Tuning a nanobody against a sugar transporter subunit

The starting design is a 125-residue nanobody whose three binding loops rest against helices of the PTS lactose/cellobiose transporter subunit IIA from Rossellomorea marisflavi. All structures and binding outcomes here are computed, not measured.

Target: MLSMEENAFAIILKGGNGKSFAMEAIREAKNGNIDKAHALMNKASAELVAAHHLQSDMIRNEVNGTPQPISLLLIHAQDHLMNALTVKDMAGEMIDMYDKMNQGGLLRG

Starting nanobody: QVQLQESGGGLVQAGGSLRLSCAASGRTYELYAMGWFRQAPGKEREFVAAILLYDGSTKYVDSVKGRFTISRDNSKNTVYLEMNSLKPEDTAVYYCGAMKLMTDDWDDEELYDYWGQGTQVTVSS

Here is the predicted structure of the unmutated complex.
């Protein structure tokens, strides 16, 4: 069981990794590498699911009688996770856009 | 946009086995969990099993524990339901579902965003 601080930092790290994979996926799609873009999006999803599970574990511990005080570090970690999830969602739309352009022969790498 | 295609249904005698497959295509990276539901004639659709795509965690309805196994092959974006020791009560249309929302409520059909067409499983006595 990780401490509150360790969980918060792990969430921040995994959120950052997820965001980075999503941004890299956009770049690959822009270059016409749609299969690689999807593979990177799966990596982004894996990181963000892991971050979500850490947060869910903290909630479960609170419900089971180990409440945690709200802190700026925890709020910051939540901000990172939500930001990364939004970026991943937008990256999916952008990858679809590049995919359609690739199918039409419009991509210039 | 995710499309789900079930296969593997059919007629089998009691005590027999079947393996259902559900292949996902499209934006499969947005999926959190996939699962199987079933609907017998005159009954509401009920949860059977679900699997979390990124860590392999599973959930089963009590009536199938020990008989059914859900598994995944992420390289093929496919989820399987291995059904053993089949009973006439297992007769139903089996539906594959896929969920985007990261929740522990994997047995709540209202939270599933995508559905296959269903495949009939008939277990004769």
């Amino acid at each position: 069981m990780l401490s509150m601080e360790e969980n918060a930092f792990a969430i921040i790290l995994k959120g950052g990794n997820g965001k980075s994979f999503a941004m890299e996926a956009i770049r690959e799609a822009k270059n016409g590498n749609i299969d690689k873009a999807h593979a990177l999006m799966n990596k982004a999803s894996a990181e963000l699911v892991a971050a979500h599970h850490l947060q869910s574990d903290m909630i479960r511990n609170e419900v089971n009688g180990t409440p945690q005080p709200i802190s700026l570090l925890l709020i910051h970690a939540q901000d990172h996770l939500m930001n990364a999830l939004t970026v991943k969602d937008m990256a999916g739309e952008m990858i679809d856009m590049y995919d359609k352009m690739n199918q039409g022969g419009l991509l210039r790498g | 946009q995710v499309q789900l295609q079930e296969s593997g249904g059919g007629l089998v005698q009691a005590g027999g086995s079947l393996r259902l497959s559900c292949a996902a295509s499209g934006r499969t990276y947005e999926l959190y969990a996939m699962g199987w539901f079933r609907q017998a004639p005159g009954k509401e659709r009920e949860f059977v099993a679900a699997i979390l795509l990124y860590d392999g965690s599973t959930k089963y309805v009590d009536s199938v524990k020990g008989r059914f196994t859900i598994s995944r092959d992420n390289s093929k974006n496919t989820v399987y339901l291995e059904m053993n020791s089949l009973k006439p009560e297992d007769t139903a249309v089996y539906y594959c579902g896929a969920m985007k929302l990261m929740t522990d409520d994997w047995d709540d059909e209202e939270l599933y965003d995508y559905w296959g067409q269903g495949t009939q499983v008939t277990v004769s006595s």

Numbering runs sequentially along each chain. In the binder's CDR1, R27 forms salt bridges with target E93 and D96, Y29 lies against H38, M41 and N42, and Y32 meets V49 and H53. Y54 in CDR2 and M102 in CDR3 also converge on target V49. Every mutation is in the binder, and each candidate is compared with its parent, the best design so far.

Problem: Does Y29W+S57R improve binding? Y29 touches target H38, M41 and N42, with a backbone hydrogen bond to S45; S57 has no stable contact.

Solution: No, a large regression is predicted. The candidate finds no reliable pose, so its contacts offer no explanation.

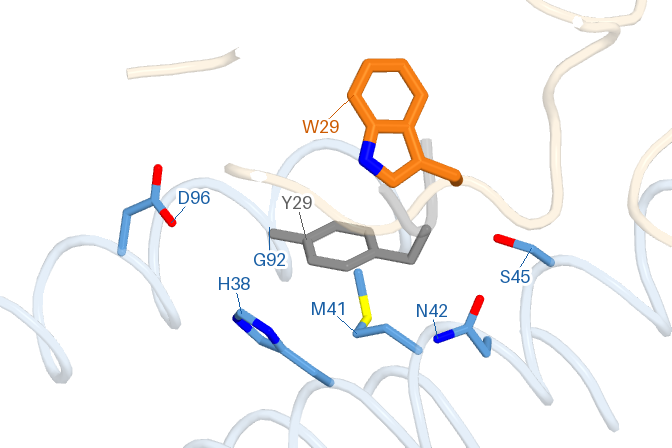
Y29W overlaid on the parent's pose near H38, M41 and N42, with the old side chain gray, the new one orange and target residues blue. Throughout, dashed lines are the polar contacts of just the one model drawn; the text follows the consensus of the predictions, so the two can differ.

Problem: What is the effect of L31I+S57R? Neither original residue consistently touches the target.

Solution: Favourable: predicted binding improves, and this becomes the parent. R57 rests against target H53 and hydrogen-bonds to it, while I31 makes no steady contact. Arginine's reach plausibly helps, though this pair cannot separate the effects.

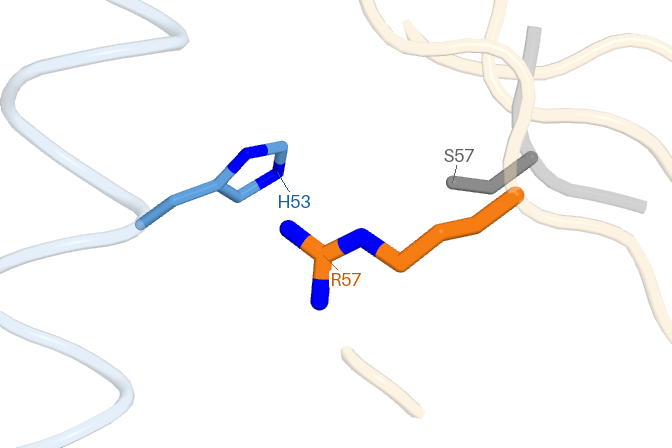
S57R beside target H53.

Problem: Is Y29K+R57D worth trying? Y29 covers the target's M41 patch, and R57 holds target H53.

Solution: Probably not; binding is predicted to fall sharply. No convincing pose emerges. Trading an aromatic ring for a charge could cost packing, and aspartate lacks arginine's reach.

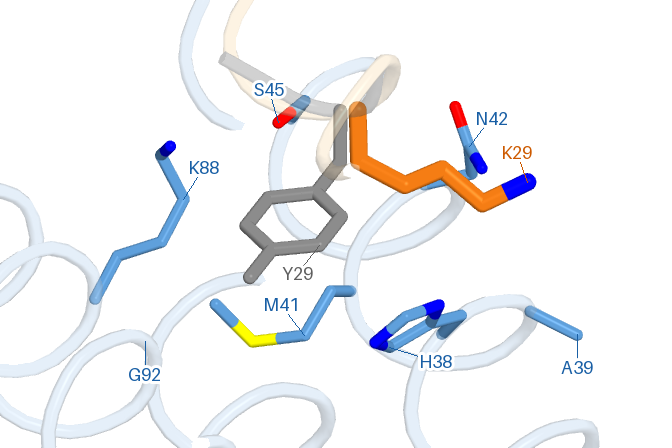
Y29K overlaid on the parent's pose near target H38, M41 and N42.

Problem: Does T28V+Y32F compromise binding? T28 grazes target N42, while Y32 contacts V49 and hydrogen-bonds to H53.

Solution: Yes, predicted binding is compromised. F32 touches target V49, H52 and H53 but has no hydroxyl for the hydrogen bond. Binder M102 also loses its backbone bond to target H52. Either loss may contribute.

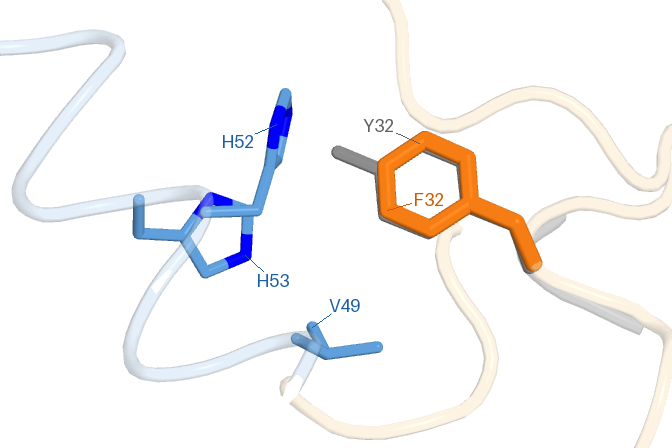
Y32F beside target V49, H52 and H53.

Problem: Is binding stronger or weaker with R57S+T103S? R57 bonds to target H53; T103 has no regular partner.

Solution: Weaker, in the prediction. Neither serine keeps a target contact, supporting the idea that arginine's hold on H53 is useful.

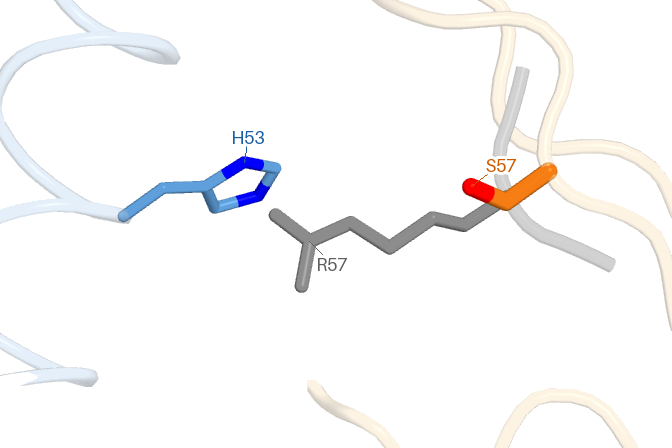
R57S beside target H53.

Problem: Does R27K+M102Y hurt or help? R27 pairs with target E93 and D96, and M102 nestles against V49, H52 and L85.

Solution: It hurts predicted binding. K27 keeps D96 but loses E93. Y102 adds target L48 to its packing, but its backbone bond to H52 disappears, as does R57's bond to H53. The lost polar contacts may outweigh the extra packing.

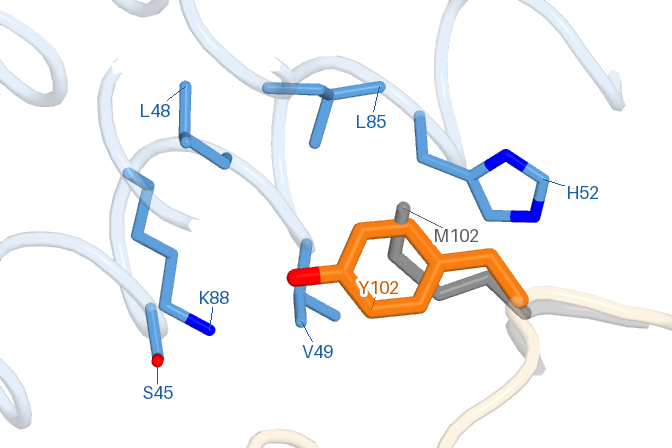
M102Y among target L48, V49, H52 and L85.

Problem: Is D55Y+R57M an improvement? D55 brushes target H53, to which R57 hydrogen-bonds.

Solution: No, the computed result is a severe regression, with no dependable pose. Methionine cannot replace arginine's hydrogen bond, and this edge may prefer small or charged groups to bulky hydrophobic ones.

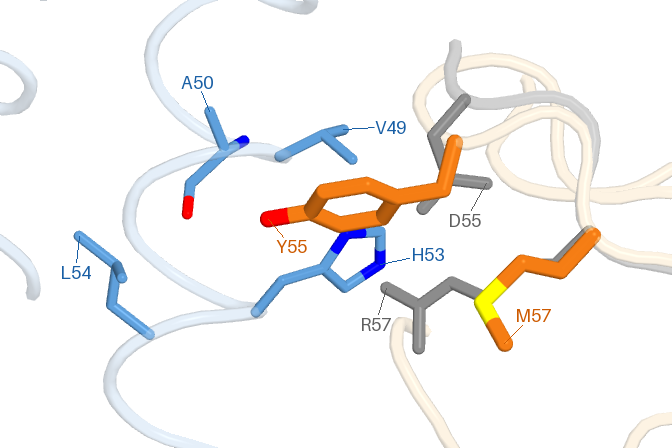
D55Y+R57M overlaid on the parent's pose near target V49 and H53.

Problem: How does Y54V+M102A affect binding? Y54 bonds to target N42 and covers S45, A46 and V49; M102 contacts V49, H52 and L85.

Solution: Very unfavourably: predicted binding suffers badly, and the placement is uncertain. Shortening both side chains probably removes much of the packing around V49.

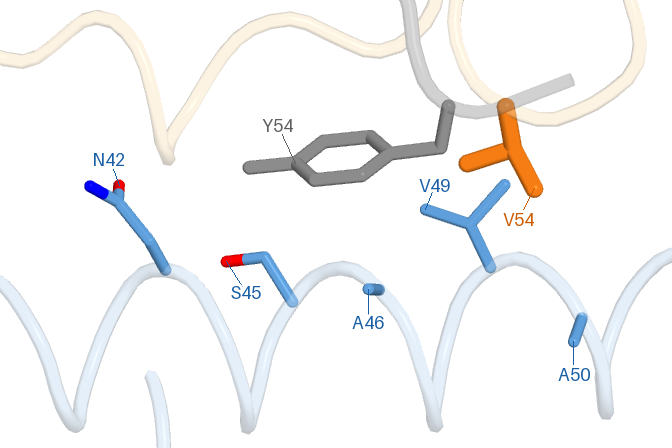
Y54V beside target N42, S45, A46 and V49.

Problem: Is Y29W+M99L worth making? Y29 lies on target H38, M41 and N42, while M99 has no lasting target contact.

Solution: Probably, yes. A gain is predicted, and this becomes the parent. W29 keeps tyrosine's contacts and extends to target G92; L99 stays out of steady contact. The larger ring may fill the patch better. Yet Y29W+S57R fared badly without L31I and M99L, so the background seems to matter in ways the contacts don't explain.

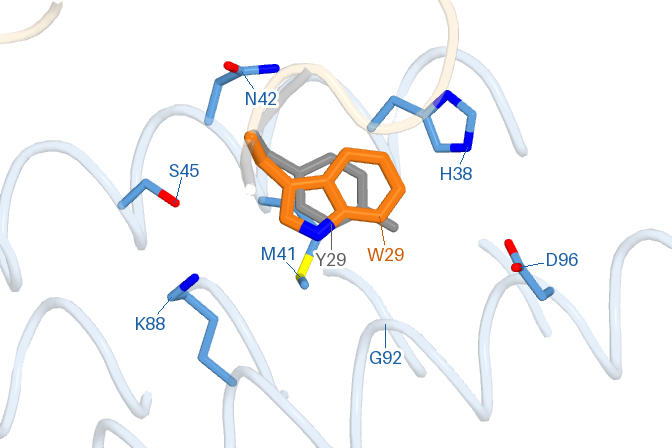
Y29W among target H38, M41, N42 and G92.

Problem: Does Y54K+D55E compromise binding? Y54 spans target N42, S45, A46 and V49, and in this parent D55 hydrogen-bonds to H53.

Solution: Yes, heavily, according to the prediction. Both replacements retain those partners, and E55 adds V49, so the contacts don't account for the drop. Perhaps a flexible, charged lysine covers this largely nonpolar stretch less well than a ring.

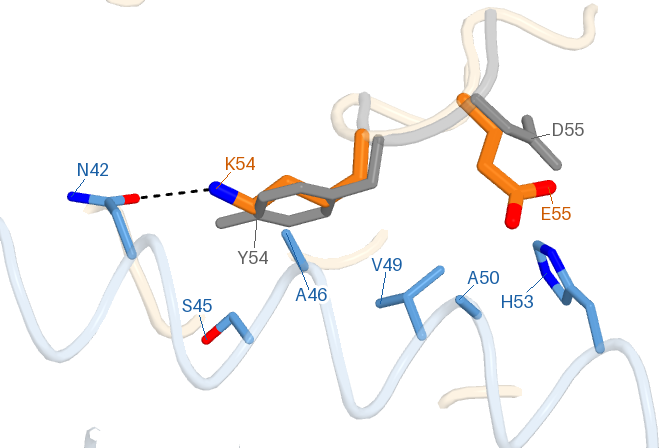
Y54K+D55E along target N42, V49 and H53.

Problem: Stronger or weaker with Y54W+R57K? Y54 hydrogen-bonds to target N42, and R57 to H53.

Solution: Weaker, as modelled. W54 preserves the packing but not the bond to N42, and K57 has no stable partner. Binder D55 also loses its bond to H53, and M102 leaves target L85. Similar chemistry apparently does not guarantee the same geometry.

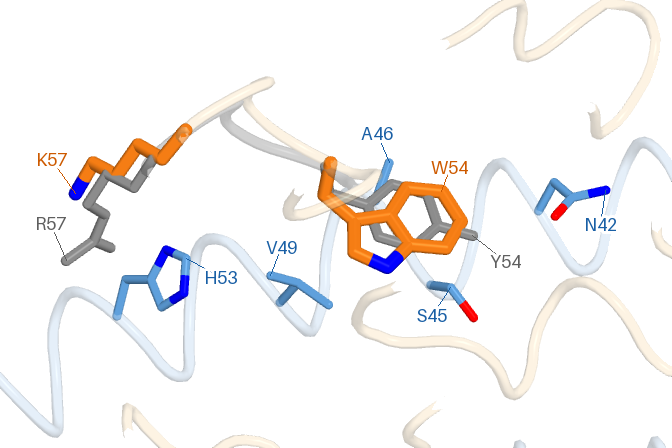
Y54W+R57K near target N42, V49 and H53.

Problem: Does R27N+M102I help or hurt? R27 bridges to target E93 and D96, while M102 touches V49, H52 and L85.

Solution: It is predicted to hurt greatly, leaving no trustworthy pose. Neutral asparagine cannot form salt bridges, and branched isoleucine may fit poorly where methionine can bend.

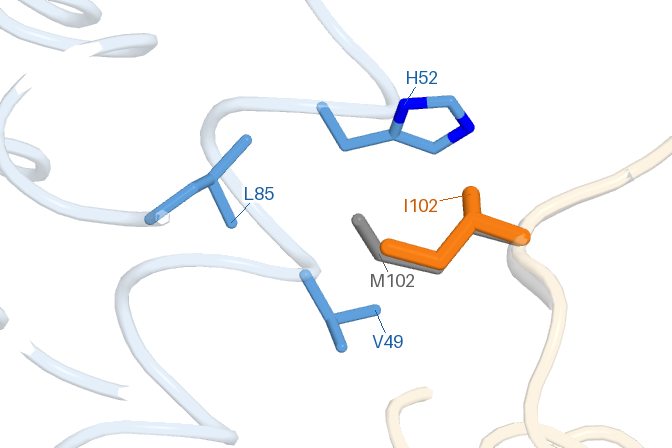
M102I overlaid on the parent's pose near target V49, H52 and L85.

Problem: Does D55L+M102F improve on the parent? D55 bonds to target H53, and M102 sits against V49, H52 and L85.

Solution: No, a major regression is expected, and the binder's position is unresolved. Leucine's side chain cannot hydrogen-bond, and a rigid phenyl ring may suit methionine's site poorly.

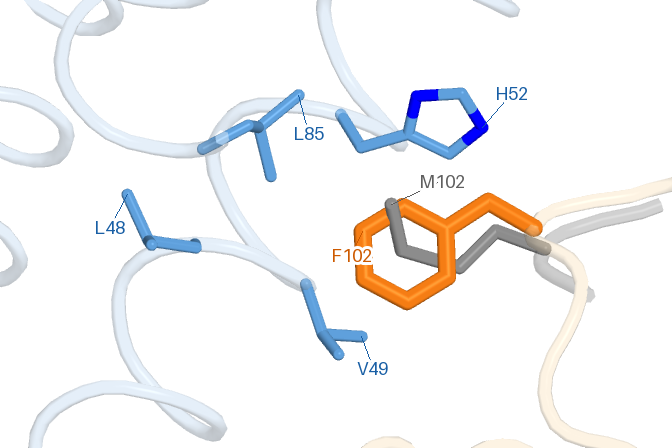
M102F beside target L48, V49, H52 and L85.

Problem: What does L52D+R57S do to binding? L52 only skims target H53, while R57 bonds to it.

Solution: The predicted effect is strongly unfavourable. D52 gains a hydrogen bond to H53, but S57 makes none. Binder Y32 switches its bond from target H53 to K88, and Y54 loses its bond to N42. The new contact seems to come at the expense of the existing network.

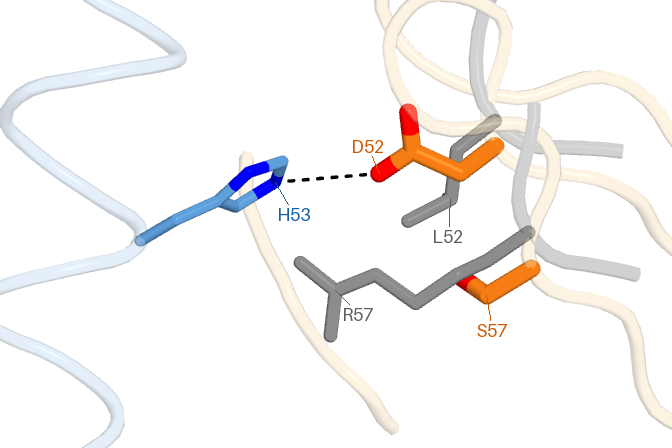
L52D+R57S around target H53.

Problem: Is W29L+Y32T worth a try? W29 covers target H38, M41, N42 and G92; Y32 meets V49 and H53.

Solution: Probably not; a steep fall in binding is predicted, with no clear pose. The smaller side chains likely cannot span the surfaces the rings cover.

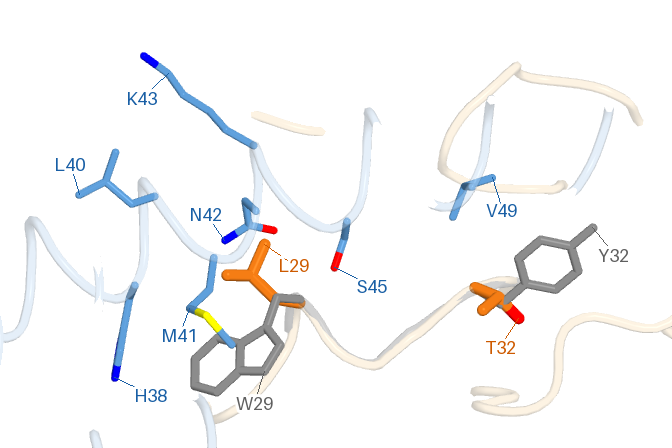
W29L+Y32T overlaid on the parent's pose near target M41, N42 and V49.

Problem: Is binding compromised by T28I+M102R? T28 lightly touches target N42, and M102 leans on V49, H52 and L85.

Solution: Yes, severely, in the model. I28 packs against N42 with a backbone hydrogen bond, and R102 pairs with target D89 but sits near positively charged K88. The pose shifts, costing binder R27 its bridge to E93, W29 its bond to S45 and Y32 its contact with V49. The gains apparently cannot offset that disruption.

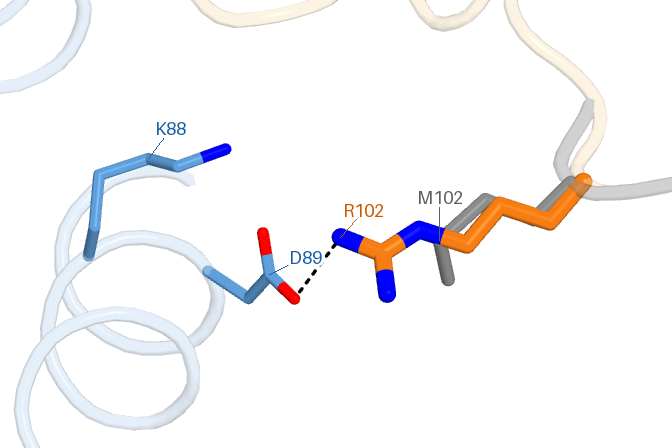
M102R near target K88 and D89, with the parent overlaid on the new pose.

Problem: Does Y54Q+M102H make binding stronger or weaker? Both original residues contact target V49, with Y54 also reaching N42 and M102 reaching H52 and L85.

Solution: Much weaker, by prediction, and no credible pose appears. More polar side chains probably make poor partners for the hydrophobic surface around V49.

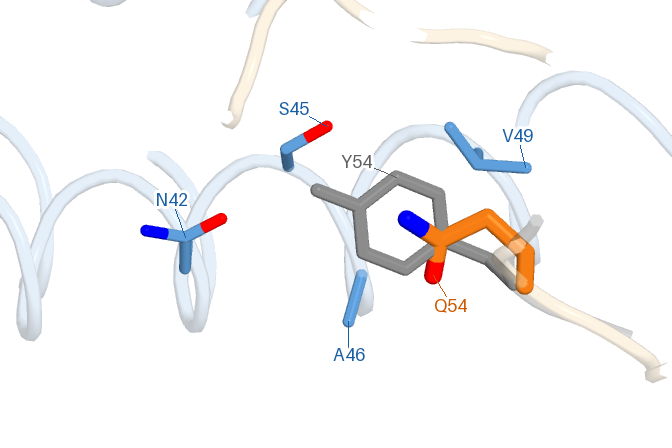
Y54Q beside target N42, S45, A46 and V49.

The best design overall carries Y29W+L31I+S57R+M99L. Its predicted binding is far better than the starting design's, with moderate confidence in the modelled interface.

Final nanobody: QVQLQESGGGLVQAGGSLRLSCAASGRTWEIYAMGWFRQAPGKEREFVAAILLYDGRTKYVDSVKGRFTISRDNSKNTVYLEMNSLKPEDTAVYYCGALKLMTDDWDDEELYDYWGQGTQVTVSS

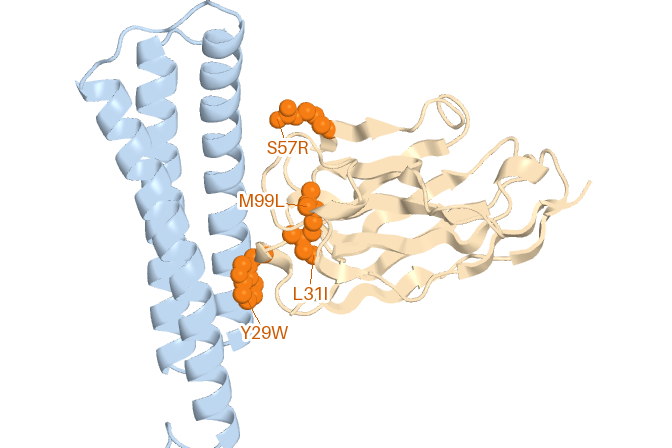
The final complex, with the target pale blue, the binder pale orange and side chains that differ from the start as orange spheres.

The predictions favor a binder that covers this target's helices with rings and secures the edges with polar contacts. That means a large aromatic at binder position 29 over target M41, and tyrosines at 32 and 54 that pack around V49 while bonding to H53 and N42. Flexible methionine at 102 suits the target's V49, H52 and L85 patch. At the edges, binder R27 pairs with target E93 and D96, binder D55 and R57 hydrogen-bond to target H53, and binder D104 forms a salt bridge with target R60.

Because the mutations come in pairs, individual preferences remain inferences. Still, the predictions argue against shrinking or charging the aromatic positions, removing the tyrosine hydroxyls, replacing M102 or R27, and disturbing the hydrogen bonds around target H53.